A phenylalanine at the end of a run of hydrophobic helical residues is the landmark of this site on a BlaI family transcriptional regulator from the Bacteroidota/Chlorobiota group. The binder is a nanobody of 116 residues. All structures and binding changes here are a computational model's predictions, not observations.

Target sequence: MRNPLTPLGGTEMEVLRHVWALGRATVREVHDRIQSDRRLAYTTVMTVMKNLAEKDYLAYERDGQTYVYTAKRRPEDVRGSVLSGILDKVFGGDPASLVQTLVDADLSDADRQRLRAIVDGFDAPEASGAPDPSDDA

Starting nanobody: QVQLQESGGGLVQAGGSLRLSCVASGRTISSDLMVWFRQAPGKERKFVAAIYGSGTNYAESVKGRFTISRDNAKNTVHLQMNSLKPEDTAVYYCHSFDFSNVAQYWGKGTQVTVSS

Predicted complex (target, then binder):
């Protein structure tokens, strides 16, 4: 069983997605990308990125007077950890119960297939393999 | 910024009823998995009920007594709690899960106390 990751809120996940997209990211770069969609204070982005590093989602290094962040976790690993946590709490780790609830919903075929694939991924113990922890996306 | 605000908690006699509401702002929750959790003093947070689309799921301890529902026009989720027992005493939390962005949001909770 993998060590559980600290749960993330929506803003933390949004910031993390931008770091994944950039590969190597400064606070300014992430802030600029978010501002194209909505207003969020620069200092909020800075705090979130520091918090993500404290939660072991990001690493950072200094480049002069600027910190450059990189992701320590792959997107699929974070997604799996979040969904596994919901399964444990909502359905007692029973993917069949979750699938039944979601199948009863009025979903598009694409959404249904995406959710089914995620649930099927929970059924496969350690199915993704354990790549080298230093192998970040 | 996304916020979930619970209301409707309080003190009620055993056998009574309460209706909890969770109003969302900052995002539309109509496509989210909406969940009620509860946490009794000194205990872990536990699942109560979930709704996604028209589908629902309930913890065994509340089936037949609690009903989860959603009002998409008001961006609100409700928990109707009937035949309340002292064992239902807890802080009740609203939780929203956005499958598209793999993001979750929590309310601050509302206290429900059921006296004998």
């Amino acid at each position: 069983m993998r060590n559980p990751l600290t749960p993330l809120g929506g803003t933390e996940m949004e910031v993390l997605r931008h770091v994944w997209a950039l590969g190597r990211a400064t606070v300014r770069e992430v802030h600029d990308r978010i501002q194209s969609d909505r207003r969020l204070a620069y200092t909020t982005v800075m705090t979130v990125m520091k918090n993500l590093a404290e939660k072991d989602y990001l690493a950072y290094e200094r480049d002069g007077q600027t910190y450059v962040y990189t992701a320590k976790r792959r997107p699929e690993d974070v997604r799996g950890s979040v969904l596994s946590g919901i399964l444990d709490k909502v359905f007692g780790g029973d993917p069949a119960s979750l699938v039944q609830t979601l199948v009863d919903a009025d979903l598009s075929d694409a959404d249904r297939q995406r959710l089914r694939a995620i649930v099927d991924g929970f059924d496969a113990p350690e199915a993704s393999g354990a790549p080298d922890p230093s192998d970040d996306a | 910024q996304v916020q979930l605000q619970e209301s409707g908690g309080g003190l009620v006699q055993a056998g009574g009823s309460l209706r909890l509401s969770c109003v969302a702002s900052g995002r539309t929750i109509s496509s989210d998995l909406m969940v009620w959790f509860r946490q009794a003093p000194g205990k872990e947070r536990k699942f109560v009920a979930a709704i996604y689309g028209s589908g629902t799921n309930y913890a065994e301890s509340v089936k037949g007594r609690f009903t989860i529902s959603r009002d998409n026009a008001k961006n609100t989720v409700h928990l109707q709690m009937n035949s309340l027992k002292p064992e239902d005493t807890a802080v009740y939390y609203c939780h929203s899960f956005d499958f598209s962005n793999v993001a979750q949001y929590w309310g601050k909770g509302t206290q429900v106390t059921v006296s004998s």

Numbering runs sequentially along each chain and follows no antibody scheme. At the start, the binder's framework lies against target K89 and V90, CDR2 against F91 and the region around L102, and CDR3 against R17 and the helix from R79 to I86. Each variant is made from, and compared with, the incumbent, the best design up to that point.

Problem. What follows from Y to M at position 52 and G to Y at position 55, both in CDR2? Binder Y52 rests against target L102, A105, L107 and L115, while G55 only grazes T101, D104 and A105.

Solution. Predicted binding is essentially unchanged, and the starting design stays. M52 touches target T101, and Y55 meets F91 and T101. Binder L33 gains target F91 and binder F99 gains L98, while binder N57 loses F91. The gains and losses plausibly cancel.

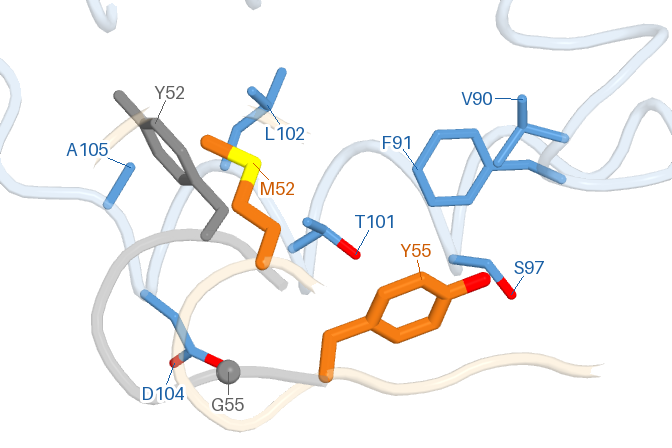
Y to M at 52 and G to Y at 55 near target F91, T101 and L102, with old side chains gray, new ones orange and target residues blue. Dashes in these pictures mark polar contacts in a single prediction; a bond that most other predictions lack is treated as absent in the text.

Problem. Take Y to R at position 52 and F to A at position 97. The tyrosine covers the target's leucine cluster, and F97, in CDR3, contacts target V82, L83 and I86. How does the variant fare?

Solution. It is predicted to bind better and becomes the incumbent, carrying both changes forward. R52 still touches target L102 and now hydrogen-bonds to its backbone. A97 hardly reaches target I86, which binder F99 takes up. F99 loses target L115, and binder N101 loses its packing against R17. Arginine offers a greasy stem and a hydrogen-bonding tip, and the smaller alanine may let F99 settle, but neither change can be credited separately.

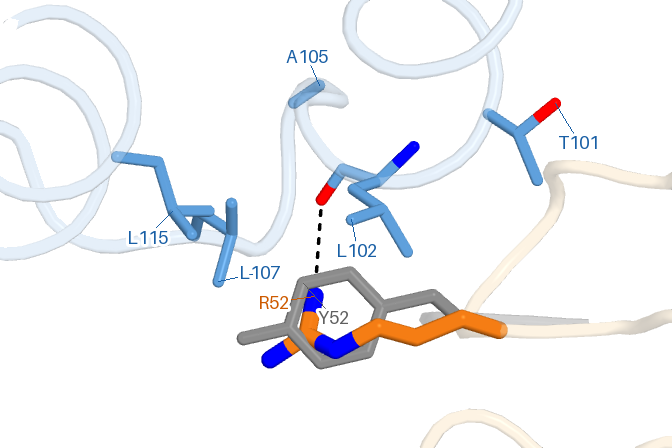
Y to R at 52 beside target L102, A105, L107 and L115.

Problem. What about F to W at position 99 and V to A at position 102, both in CDR3? Binder F99 lies on target L83, I86 and L102, and binder V102 on R79 and V82.

Solution. Predicted binding is reduced, so neither change is kept. W99 touches target R79 and L83 and makes a backbone hydrogen bond to R79, but lets go of I86 and L102. A102 meets only target V78, and binder Y105 loses its hold on G9 and G10. The loop appears to cover the hydrophobic surface less well.

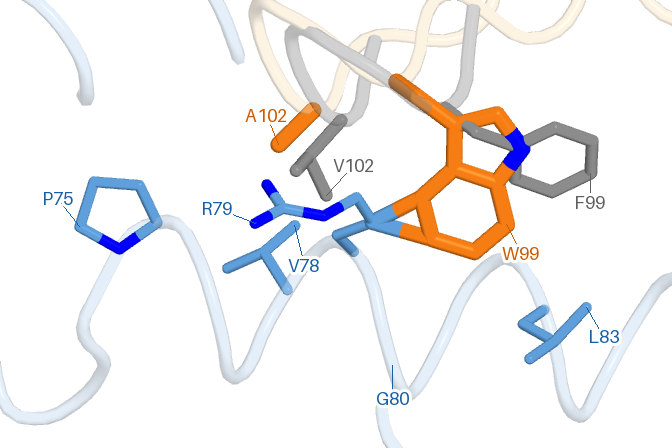
F to W at 99 and V to A at 102 near target V78, R79 and L83, with the old binder laid onto the new pose.

Problem. How do R to F at position 52 and N to S at position 57 affect CDR2? Binder R52 contacts target L102 and bonds to its backbone. Binder N57 bonds to the backbone of target V90 and leans on F91.

Solution. The variant is predicted to bind far worse and is dropped. It has no reliable placement on the target, so its contacts cannot be read. Phenylalanine cannot make the arginine's hydrogen bond and serine is shorter than asparagine, so weakening both anchors together may be the cause.

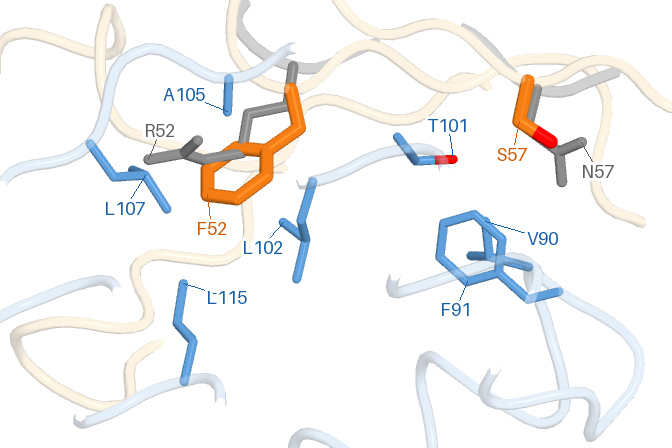
R to F at 52 and N to S at 57 near target V90, F91 and L102.

Problem. What happens with N to S at position 101 and V to W at position 102? Binder N101 makes a backbone hydrogen bond to target R17, and binder V102 sits against target R79 and V82.

Solution. Predicted binding is greatly improved, and this variant is the new incumbent. S101 preserves the bond to R17, while W102 keeps R79 and V82 and extends to target L83. A broad indole ring suits both the aliphatic part of an arginine and its hydrophobic neighbours. That makes tryptophan the likelier contributor, though the serine may share in the gain.

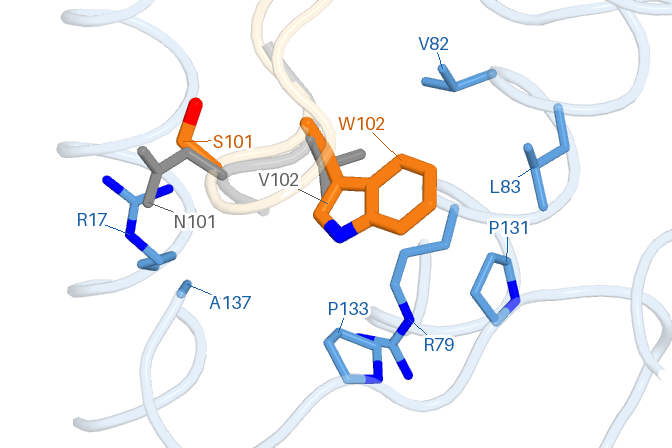
V to W at 102 and N to S at 101 near target R17, R79, V82 and L83.

Problem. Consider G to L at position 55 and S to I at position 101. Binder G55 just brushes target T101, and binder S101 holds the backbone bond to R17. What results?

Solution. Predicted binding is about the same, and the incumbent stands. L55 lies against target Q100 and T101, and I101 rests on R17 without the hydrogen bond. Binder L33 loses target L102, and binder R52 loses L107. The new packing seems only to offset what is given up.

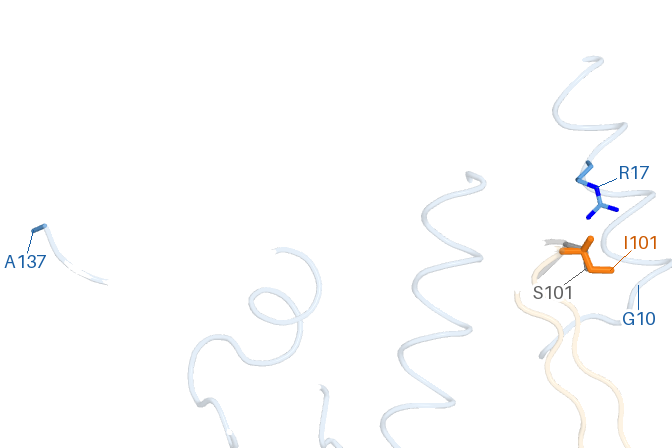
S to I at 101 near target G10 and R17.

Problem. What comes of T to S at position 56 and N to Q at position 57? Binder T56 has only a glancing contact with target T101, whereas N57 touches F91 and bonds to the V90 backbone.

Solution. The variant is predicted to bind no better and no worse, and is not adopted. S56 makes no lasting contact. Q57 keeps target F91 but not the hydrogen bond, and binder L33 loses target L102. The bond to V90 therefore looks dispensable, at least with glutamine here.

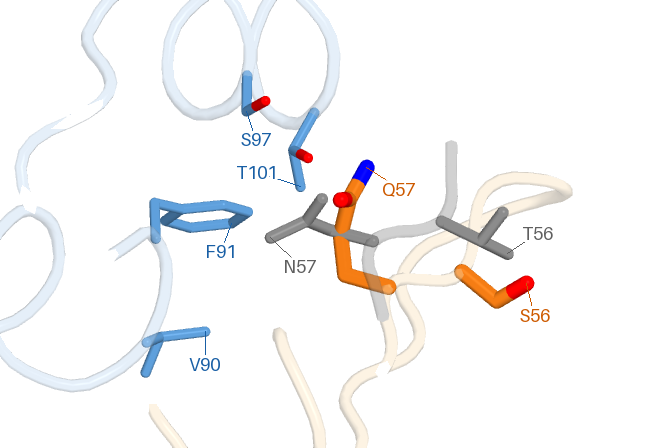
N to Q at 57 and T to S at 56 near target V90, F91 and T101.

Problem. Binder L33, in CDR1, contacts target I86 and L102, and G53, in CDR2, has no regular partner on the target. What is the effect of L to K at position 33 and G to L at position 53?

Solution. Predicted binding is sharply reduced, and both changes are discarded. The model cannot place this variant with any certainty. Lysine would bring a charge to a hydrophobic patch, and leucine may crowd a loop that relies on glycine's flexibility. Either could be responsible.

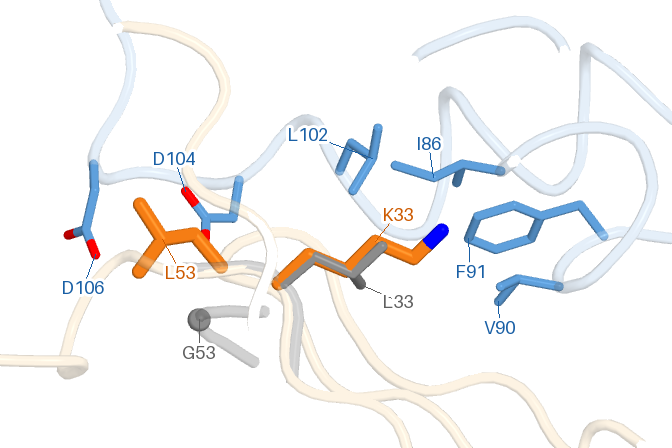
L to K at 33 and G to L at 53 near target I86, F91 and L102, with the variant laid onto the earlier design's pose.

Problem. Suppose the changes are L to P at position 33 and S to G at position 101. The leucine touches target I86 and L102, and the serine's backbone bonds to target R17. Where does that leave the design?

Solution. It is predicted to bind much worse, leaving the incumbent in place. No trustworthy complex emerges. Proline shortens the hydrophobic reach and removes a backbone NH, while glycine may loosen CDR3, but the two effects cannot be separated.

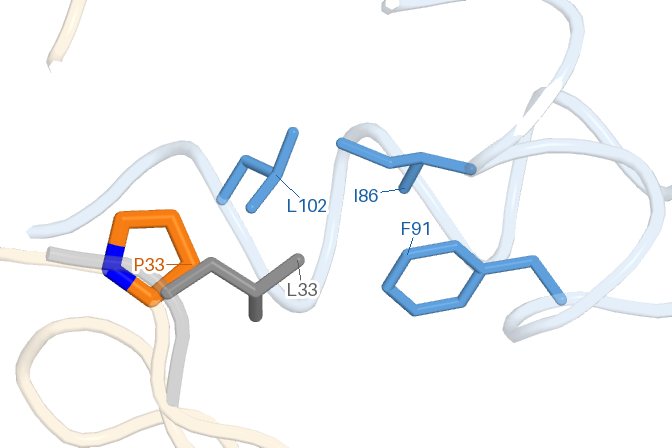
L to P at 33 near target I86, F91 and L102, with the variant laid onto the earlier design's pose.

Problem. What do S to Y at position 54 and N to E at position 57 do? Binder S54 skims target D104, and N57 engages V90 and F91.

Solution. They leave predicted binding roughly unchanged and are not carried forward. Y54 finds no stable partner. E57 retains target F91 without the bond to V90, and binder R52 loses target L107. Like glutamine, glutamate may be long enough to lay its methylene groups against the ring.

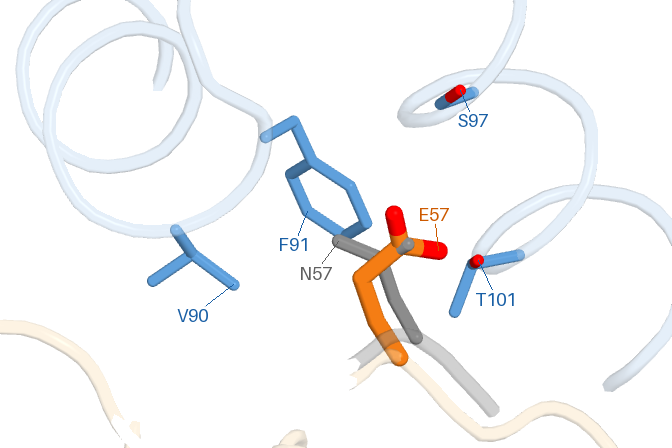
N to E at 57 near target V90, F91, S97 and T101.

Problem. How does the design respond to I to L at position 29 and N to A at position 57? Binder I29, in CDR1, makes no consistent target contact, while N57 has its bond to V90 and its contact with F91.

Solution. Predicted binding is reduced, and the variant is set aside. L29 also stays clear of the target, and A57 touches F91 without the hydrogen bond. Glutamine and glutamate give up that bond too, so its loss is an incomplete explanation. Alanine may be too small, or L29 may alter CDR1 from within.

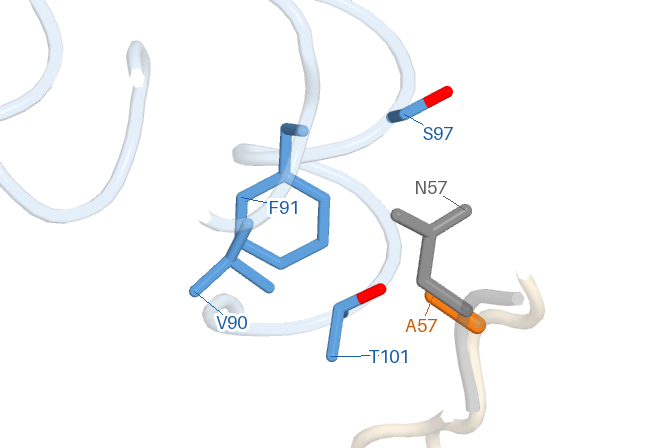
N to A at 57 near target V90, F91, S97 and T101.

Problem. What is the outcome of G to S at position 53 and Q to G at position 104? Binder G53 has no persistent target contact. Binder Q104, in CDR3, lies against target P7 and forms a backbone-to-backbone hydrogen bond with L8.

Solution. This variant is predicted to bind far worse and is rejected. Its position on the target is too uncertain to interpret. Glycine at 104 removes the side chain that meets P7 and may make the backbone pairing less stable. This is also another poor result after replacing G53, so both changes are suspect.

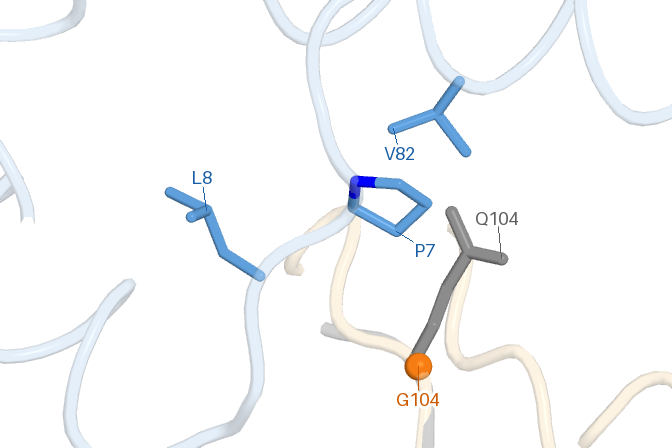
Q to G at 104 near target P7, L8 and V82, with the variant laid onto the earlier design's pose.

Problem. Binder F99 contacts target L83, I86 and L102, and binder Y105 rests on target G10. What happens on changing F to W at position 99 and Y to H at position 105?

Solution. Predicted binding is reduced, and the incumbent remains. W99 meets the same residues as the phenylalanine, and H105 trades packing on G10 for a hydrogen bond to its backbone. The contacts offer no clear explanation, though the larger ring at 99 may fit less comfortably.

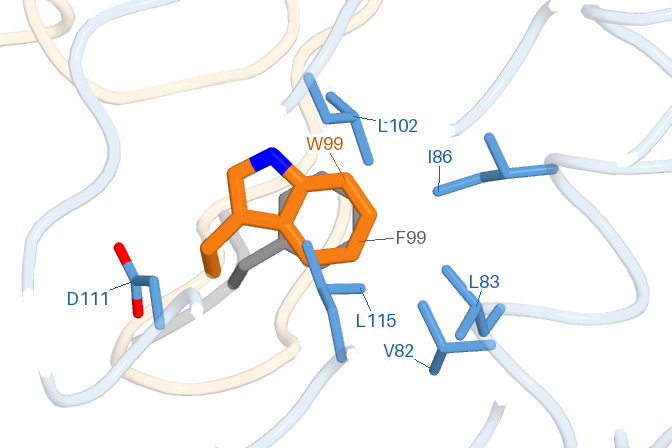
F to W at 99 near target L83, I86 and L102.

Problem. What about G to D at position 55 with S to G at position 101? Binder G55 lightly touches target T101, and binder S101 bonds through its backbone to R17.

Solution. Predicted binding is greatly reduced, with no dependable bound arrangement, and neither change is kept. Both variants with glycine at 101 fare badly, which suggests that CDR3 benefits from a side chain there. The aspartate could also be unwelcome near the target's acidic D104.

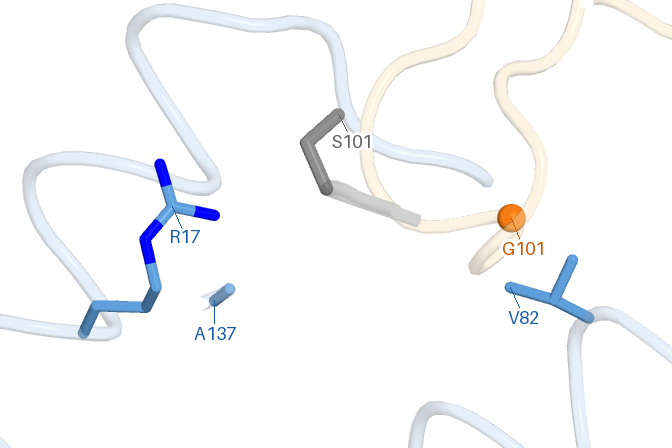
S to G at 101 near target R17 and V82, with the variant laid onto the earlier design's pose.

Problem. How does F to W at position 99 combine with S to Y at position 101? The phenylalanine sits on target L83, I86 and L102, and the serine makes the backbone bond to R17.

Solution. The variant is predicted to bind much worse and does not replace the incumbent. The binder shifts on the target. W99 keeps L83 and I86 but not L102, and Y101 leans on R17 without the hydrogen bond. Binder L33, R52 and A103 lose target L102, L107 and G9, respectively. Two larger rings in one loop may push the interface out of register.

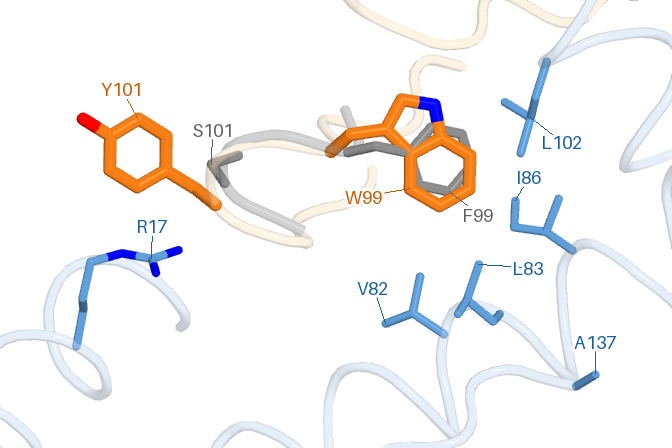
F to W at 99 and S to Y at 101 near target R17, L83, I86 and L102.

The best design overall carries Y to R at position 52, F to A at position 97, N to S at position 101 and V to W at position 102. It is predicted to bind far better than the starting nanobody, and its interface is modelled with confidence.

Final nanobody: QVQLQESGGGLVQAGGSLRLSCVASGRTISSDLMVWFRQAPGKERKFVAAIRGSGTNYAESVKGRFTISRDNAKNTVHLQMNSLKPEDTAVYYCHSADFSSWAQYWGKGTQVTVSS

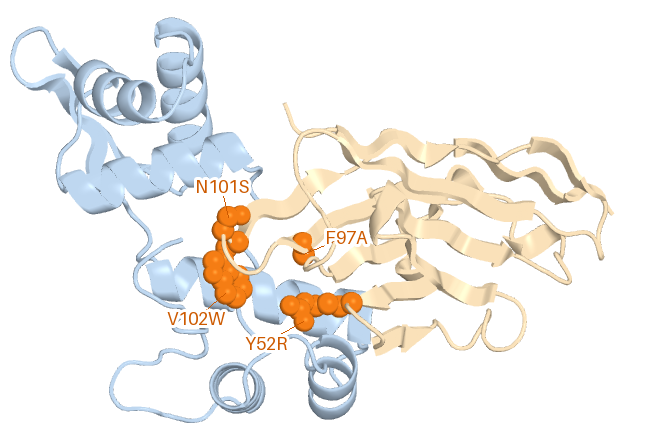
The whole final complex, with the target pale blue, the binder pale orange and the side chains that differ from the start as orange spheres.

For this target, the predictions favor a hydrophobic centre with backbone hydrogen bonds around it. On the binder, that means a large aromatic at 102 against target R79, V82 and L83, and phenylalanine at 99 against L83, I86 and L102, with a small residue at 97 nearby. Binder L33 covers target I86 and L102, and binder V35 and F47 cover V90. At the edges, the favored design has arginine at 52 bonding to the backbone of target L102, serine at 101 facing R17, and binder A103, Q104 and Y105 along the target loop from P7 to G10. Position 57 accepts asparagine, glutamine or glutamate against target F91, and extra bulk at 54 or 55 brings no predicted gain.

The predictions argue against tryptophan at 99, glycine at 101 or 104, lysine or proline at 33, phenylalanine at 52, a very short side chain at 57 and replacement of G53. Every variant pairs two changes, so these warnings are inferences, and the firmest are those that recur with different partners.